Tuning an antibody Fv against an HxlR family regulator

The target is a transcriptional regulator of the HxlR family from Pseudomonadota. The antibody sits on a site assembled from helices, strands and loops, where charged side chains lie among small nonpolar patches.

Target sequence: MDNNEEEASASQPAPTAAAARRPIMRLLEQLGRKGTLRILWELRDGVPQSFRALRTSTEDMSPSVLNDRLKELRAAGIVELSGAGYVLTEAGGELVKRLTPLNQWANRWFE

Starting heavy and light variable domains: VH: EVQLVESGGGLVQPGGSLRLSCAASGFTLRNYYIHWVRQAPGKGLEWVASIRTKAGSTSYADSVKGRFTISADTSKNTAYLQMNSLRAEDTAVYYCARGLNFRMDYWGQGTLVTVSS VL: DIQMTQSPSSLSASVGDRVTITCRASQSISFSLAWYQQKPGKAPKLLIYSTDDLQSGVPSRFSGSRSGTDFTLTISSLQPEDFATYYCQQQRSLQPTFGQGTKVEIK

Every structure here is computed, and every statement about binding is a prediction drawn from the modeled interface, with nothing measured. Numbering runs sequentially along each chain and follows no antibody scheme.

Both antibody chains meet the target stretch from R44 to P48. The heavy chain also reaches target A53 and T56, on a helix, and nearby E59. The light chain covers target E80, V87 and L88, on strands, and the helix bearing E90, G93 and K97. The starting design is the first running best.

1. Heavy R52W with light S30K/R92W has a strongly negative predicted effect. In the starting design, heavy R52 (CDR-H2) hydrogen-bonds to the backbone of target A53, light S30 (CDR-L1) hydrogen-bonds to target E90, and light R92 (CDR-L3) forms a salt bridge with target E80. The variant cannot be placed reliably on the target, so there are no new contacts to explain the drop.

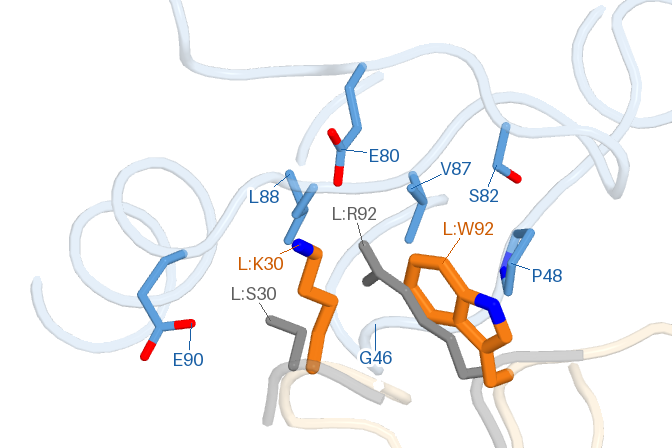
Light R92W and S30K near target P48, E80, V87 and E90, with old side chains gray, new ones orange and target residues blue. Only one of the repeated predictions is pictured each time, with dashes for its possible hydrogen bonds; a bond that most other predictions lack is treated as absent in the text.

2. Heavy R52Y/R103L with light S50D scores far below the running best. Leucine cannot keep the salt bridge from heavy R103 (CDR-H3) to target D45, and light S50 (CDR-L2), which has a backbone hydrogen bond with target K97, becomes an acid. Lost charge pairing may contribute, but the variant's binding geometry is uncertain.

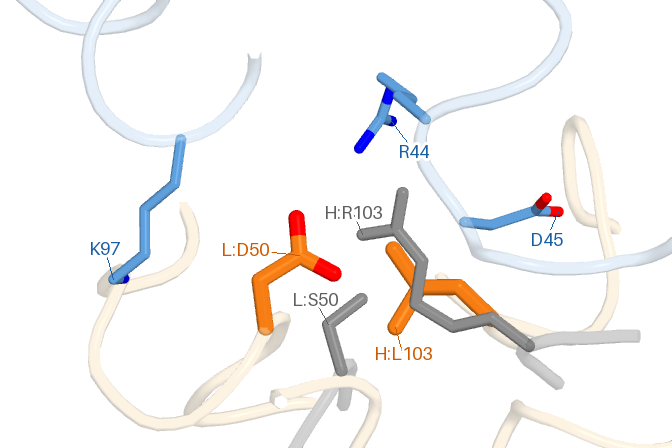
Light S50D and heavy R103L with target R44, D45 and K97.

3. Heavy F102V with light S32R/S50Y is expected to reduce affinity sharply. Heavy F102 (CDR-H3) rests against target V47, and light S32 (CDR-L1) hydrogen-bonds to the backbone of target G46. No dependable arrangement emerges for the variant, though trading small serines for bulky residues could crowd this target loop.

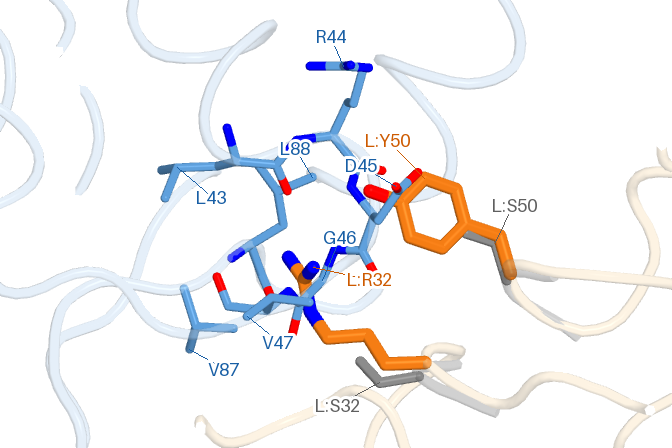
Light S50Y and S32R, overlaid on the earlier pose beside target R44, D45, G46 and V47.

4. Light S30K/S32A/R92W is predicted to be beneficial and becomes the running best. Light K30 gives up the serine's bond to target E90 and takes over the salt bridge to target E80, while light W92 lies against target P48 and V87, nonpolar surfaces suited to a broad ring. Light A32 only grazes the target loop, and light S50 gains a hydrogen bond to the backbone of target D45. Heavy N101 and F102 lose their packing against target V47. The gain may come from dividing the old arginine's work between a charge and a ring, though no replacement is tested alone.

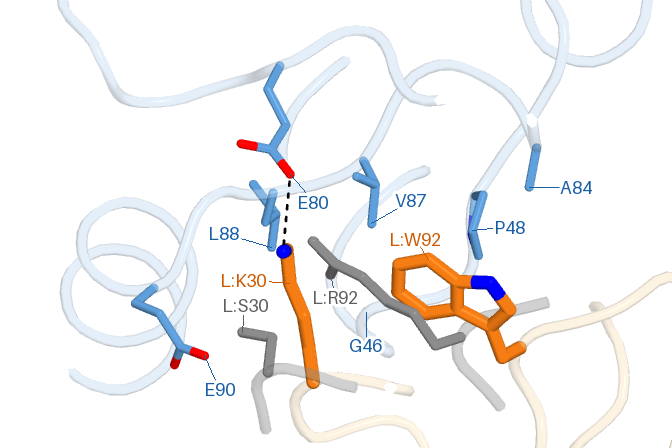
Light R92W and S30K among target P48, E80, V87 and E90.

5. Heavy R103Y with light Y49R/D52I is predicted to destabilize the complex greatly. The replacements remove the charges that pair heavy R103 with target D45 and light D52 (CDR-L2) with target K97, whereas light Y49, a framework residue, only skims D45. The missing salt bridges are a plausible cause, with no trustworthy structure to confirm it.

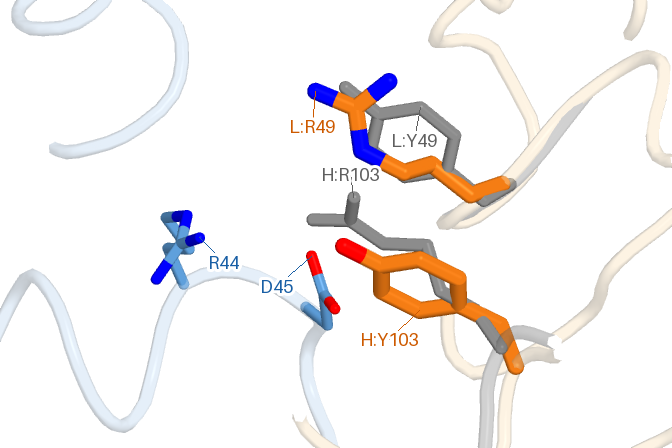
Heavy R103Y and light Y49R, superimposed on the earlier pose near target R44 and D45.

6. Heavy R52W/L100E with light P96L is expected to enhance affinity, and all are carried forward. Heavy W52 exchanges the arginine's backbone hydrogen bond for wider packing across target A53, T56 and S57, whose small side chains leave room for a flat ring. In CDR-H3, heavy L100 hardly reaches target R44, but E100 forms a salt bridge with it. Heavy N101 and F102 return to target V47, although N101 loses its hydrogen bond to target D45. Light position 96 (CDR-L3) makes no lasting contact either way. The running best now holds every replacement from trial 1, which suggests that their effect depends on the surrounding sequence.

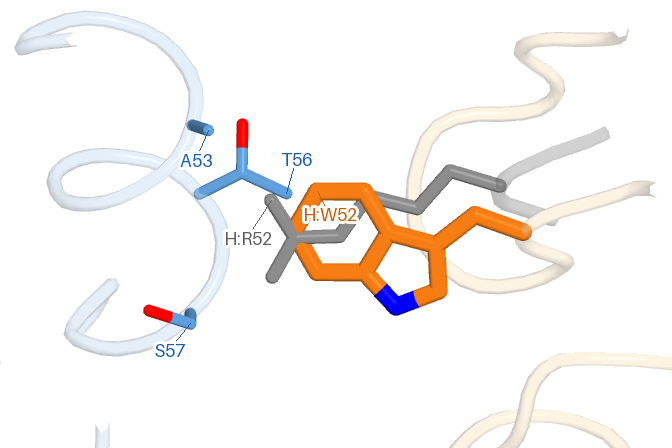
Heavy R52W with target A53, T56 and S57.

7. For heavy R103G with light F31L/D53N, the predicted effect is strongly negative. Light F31 (CDR-L1) spans target D45, G46, L88, G93 and K97, a reach that leucine may not match. The other replacements remove charged partners of target D45 and K97. With the variant's position unresolved, these costs cannot be separated.

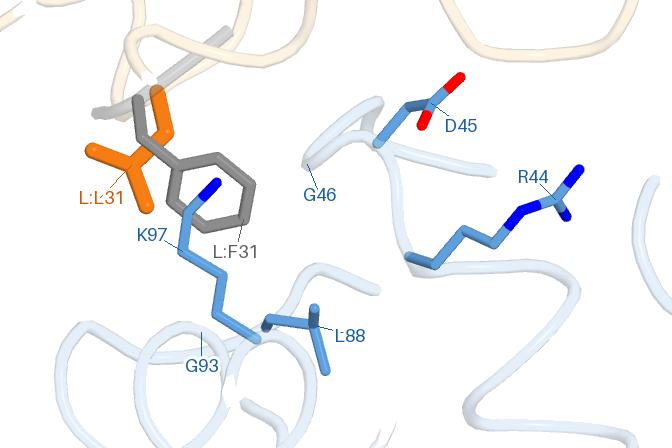
Light F31L, laid over the earlier pose among target D45, G46, L88, G93 and K97.

8. Heavy R30F/T53P with light Q95P scores above the running best and takes its place. Heavy position 30 (CDR-H1) loses a salt bridge to target E59, and none of the new side chains touches the target consistently, so direct contacts do not explain the gain. Heavy A55 does begin to pack against target T56. Proline restricts the backbone and might favor useful shapes of CDR-H2 and CDR-L3.

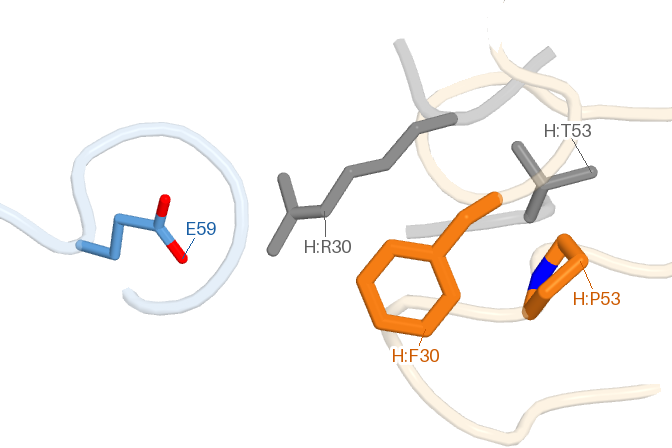
Heavy R30F and T53P with target E59.

9. Light K30H/F31R/W92H is predicted to be highly deleterious. Histidine, being mostly uncharged, is a poor substitute for light K30 opposite target E80, and it offers target P48 and V87 less surface than light W92 does. The ring of light F31 also goes. These are chemical inferences, since the modeled complex is unreliable.

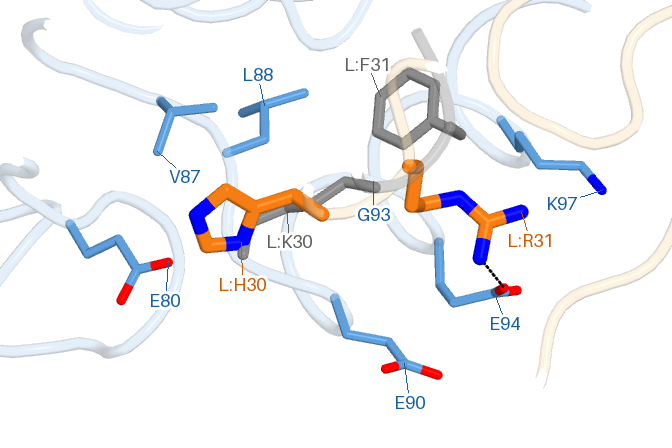
Light F31R and K30H near target E80, E90, G93 and K97.

10. Light F31R/D52I/D53N is expected to reduce affinity greatly. In the running best, light F31 packs against target K97 while light D52 and D53 pair with its charge. The variant has no well-defined placement, but removing both acids and adding a positive charge probably makes a poor setting for that lysine.

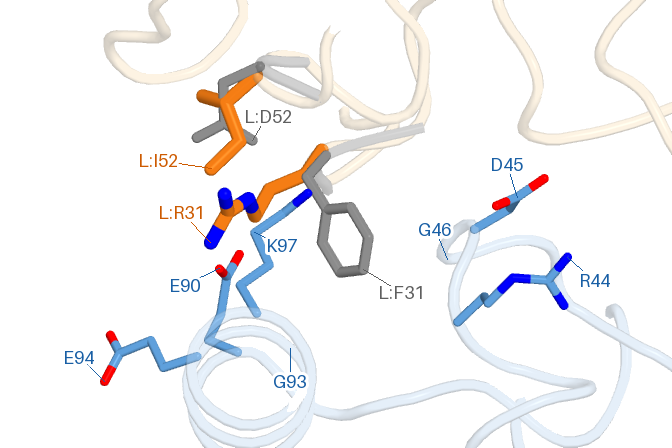
Light F31R and D52I, overlaid on the earlier pose near target D45, G93, E94 and K97.

11. Heavy N101D with light F31I/Y49L scores far below the running best. Heavy N101 (CDR-H3) lies against target V47, and an acid there might be repelled by nearby target D45. Branched isoleucine may also fit poorly where the flat ring of light F31 sits. The new contacts cannot be established.

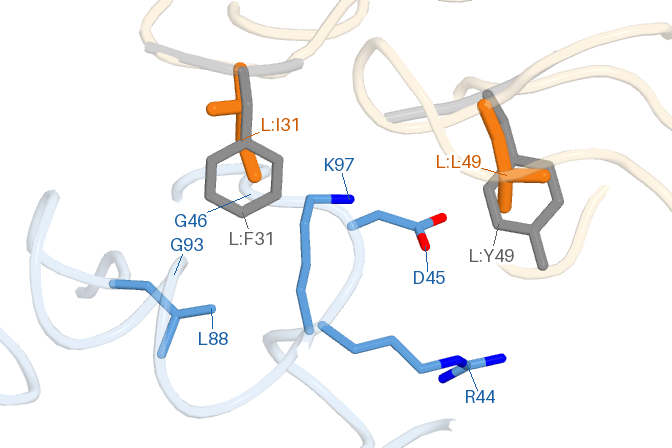
Light F31I and Y49L, set on the earlier pose with target D45, G46, G93 and K97.

12. Heavy N101E with light Y49D/D52Y is predicted to destabilize the complex severely. Heavy N101 and light Y49 both become acids in the neighborhood of target D45, and tyrosine cannot keep the salt bridge from light D52 to target K97. Charge mismatch is a reasonable guess, although no credible binding arrangement is found.

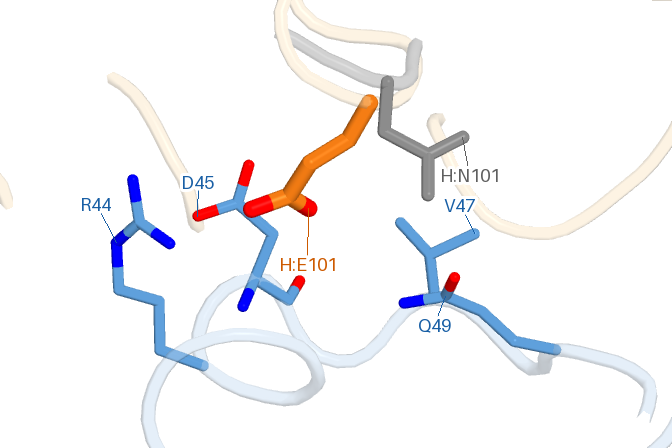
Heavy N101E, superimposed on the earlier pose beside target R44, D45, V47 and Q49.

13. Light K30S/F31W/W92R has a negative predicted effect. Light W31 keeps much of the phenylalanine's packing and adds a hydrogen bond to the backbone of target R44. However, light S30 loses the salt bridge to target E80, and light R92 does not recover it, instead bonding to the backbone of target G46 and touching P48 but not V87. Light S50 also loses its bond to target D45. These losses may outweigh anything the larger ring supplies.

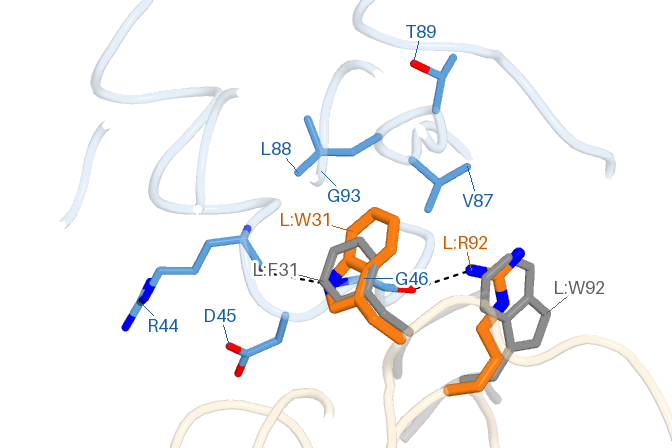
Light F31W and W92R among target R44, G46, V87, L88 and G93.

14. Heavy A55G/E100L with light W92R is predicted to be strongly deleterious. It removes the methyl group against target T56, the acid paired with target R44 and the ring over target P48 and V87. Any of these could matter, and the variant's structure is too uncertain to say which.

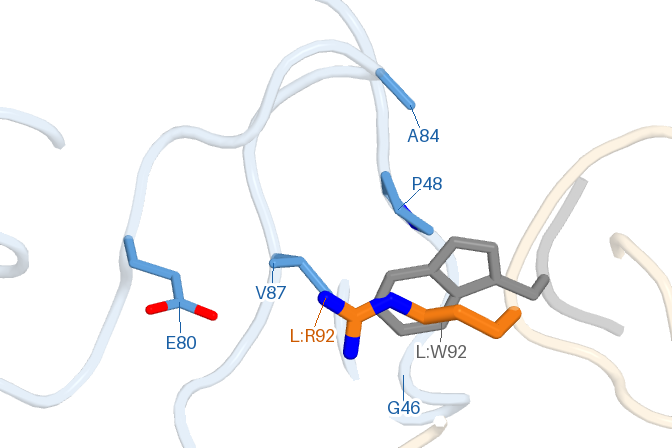
Light W92R with target G46, P48, E80 and V87.

15. Heavy W52Y/F102L with light K30H scores far below the running best. Heavy Y52 only brushes target T56, where tryptophan covers the helix, and heavy A55 loses its packing too. Light H30 bonds to the backbone of target L88 and rests on T89 and E90, but makes no salt bridge to E80. Heavy L102 still meets target V47, so the other replacements seem the likelier causes.

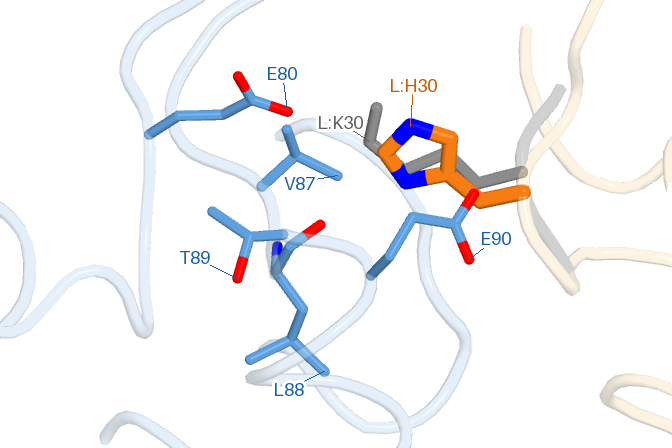
Light K30H near target E80, L88, T89 and E90.

16. Heavy A55G/E100Q with light W92R is expected to reduce affinity by a wide margin. Heavy Q100 resembles glutamate in shape but lacks its charge, and it only grazes target R44 and D45. Heavy G55 scarcely meets target T56, and light R92 keeps target P48 while losing V87. A new hydrogen bond from light Q91 to the backbone of target D45 comes as light S50 loses its own. Together with trial 14, this suggests that neither a polar nor a nonpolar neutral residue at heavy 100 rescues the combination.

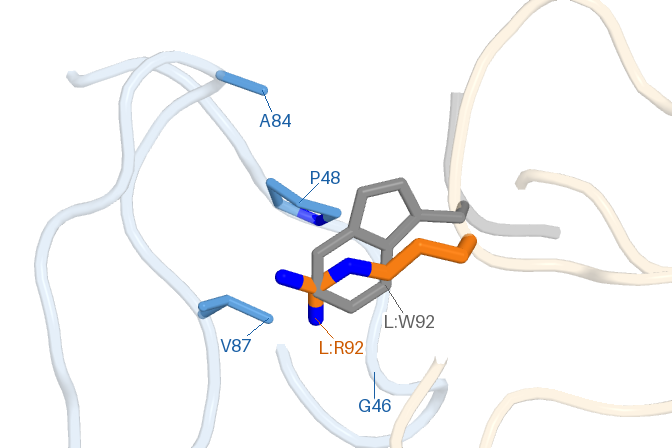
Light W92R beside target G46, P48, A84 and V87.

17. For heavy K54R/E100F with light A32L, the predicted effect is strongly negative. Arginine retains the charge that heavy K54 (CDR-H2) presents to target E59, but phenylalanine cannot form a salt bridge with target R44, and light L32 may crowd target D45 and G46. No reliable structure is available to test this reading.

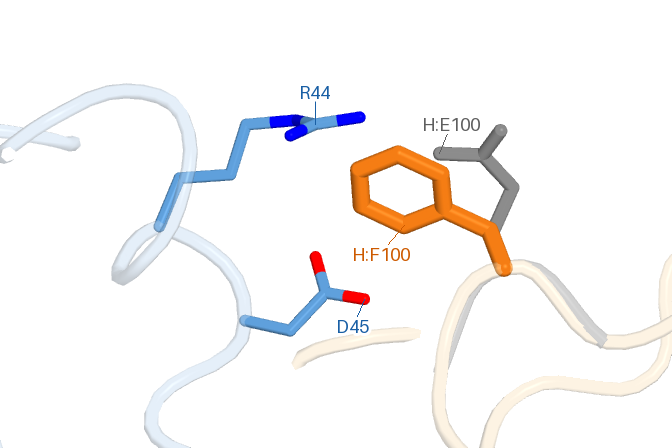
Heavy E100F, laid over the earlier pose with target R44 and D45.

The overall best is the design from trial 8, which scores far above the start in predicted binding. It carries heavy R30F/R52W/T53P/L100E and light S30K/S32A/R92W/Q95P/P96L.

Final sequences: VH: EVQLVESGGGLVQPGGSLRLSCAASGFTLFNYYIHWVRQAPGKGLEWVASIWPKAGSTSYADSVKGRFTISADTSKNTAYLQMNSLRAEDTAVYYCARGENFRMDYWGQGTLVTVSS VL: DIQMTQSPSSLSASVGDRVTITCRASQSIKFALAWYQQKPGKAPKLLIYSTDDLQSGVPSRFSGSRSGTDFTLTISSLQPEDFATYYCQQQWSLPLTFGQGTKVEIK

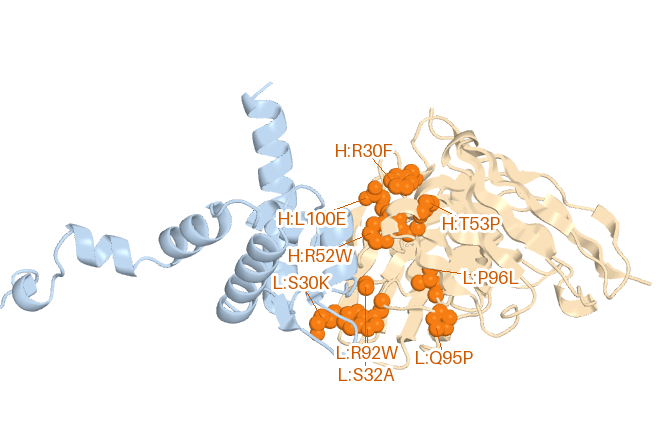
The whole final complex, with the target pale blue, the binder pale orange and side chains that differ from the start as orange spheres.

Because replacements always come in groups, the preference at any one position is an inference. The predictions favor broad aromatic rings at heavy W52 on the target A53 to S57 helix, at light W92 over target P48 and V87, and at light F31 between the target D45 loop and the K97 helix. Heavy A55, N101 and F102 add packing against target T56 and V47.

Around these, the predictions favor matched charges. Acids suit heavy 100, facing target R44, and light 52 and 53, facing target K97. Bases suit heavy 54, heavy 103, light 30 and light 66, facing target E59, D45, E80 and E90 respectively. The predictions argue against shrinking the broad rings, neutralizing the paired charges, adding bulk at light 32, or placing acids at heavy 101 or light 49 near target D45.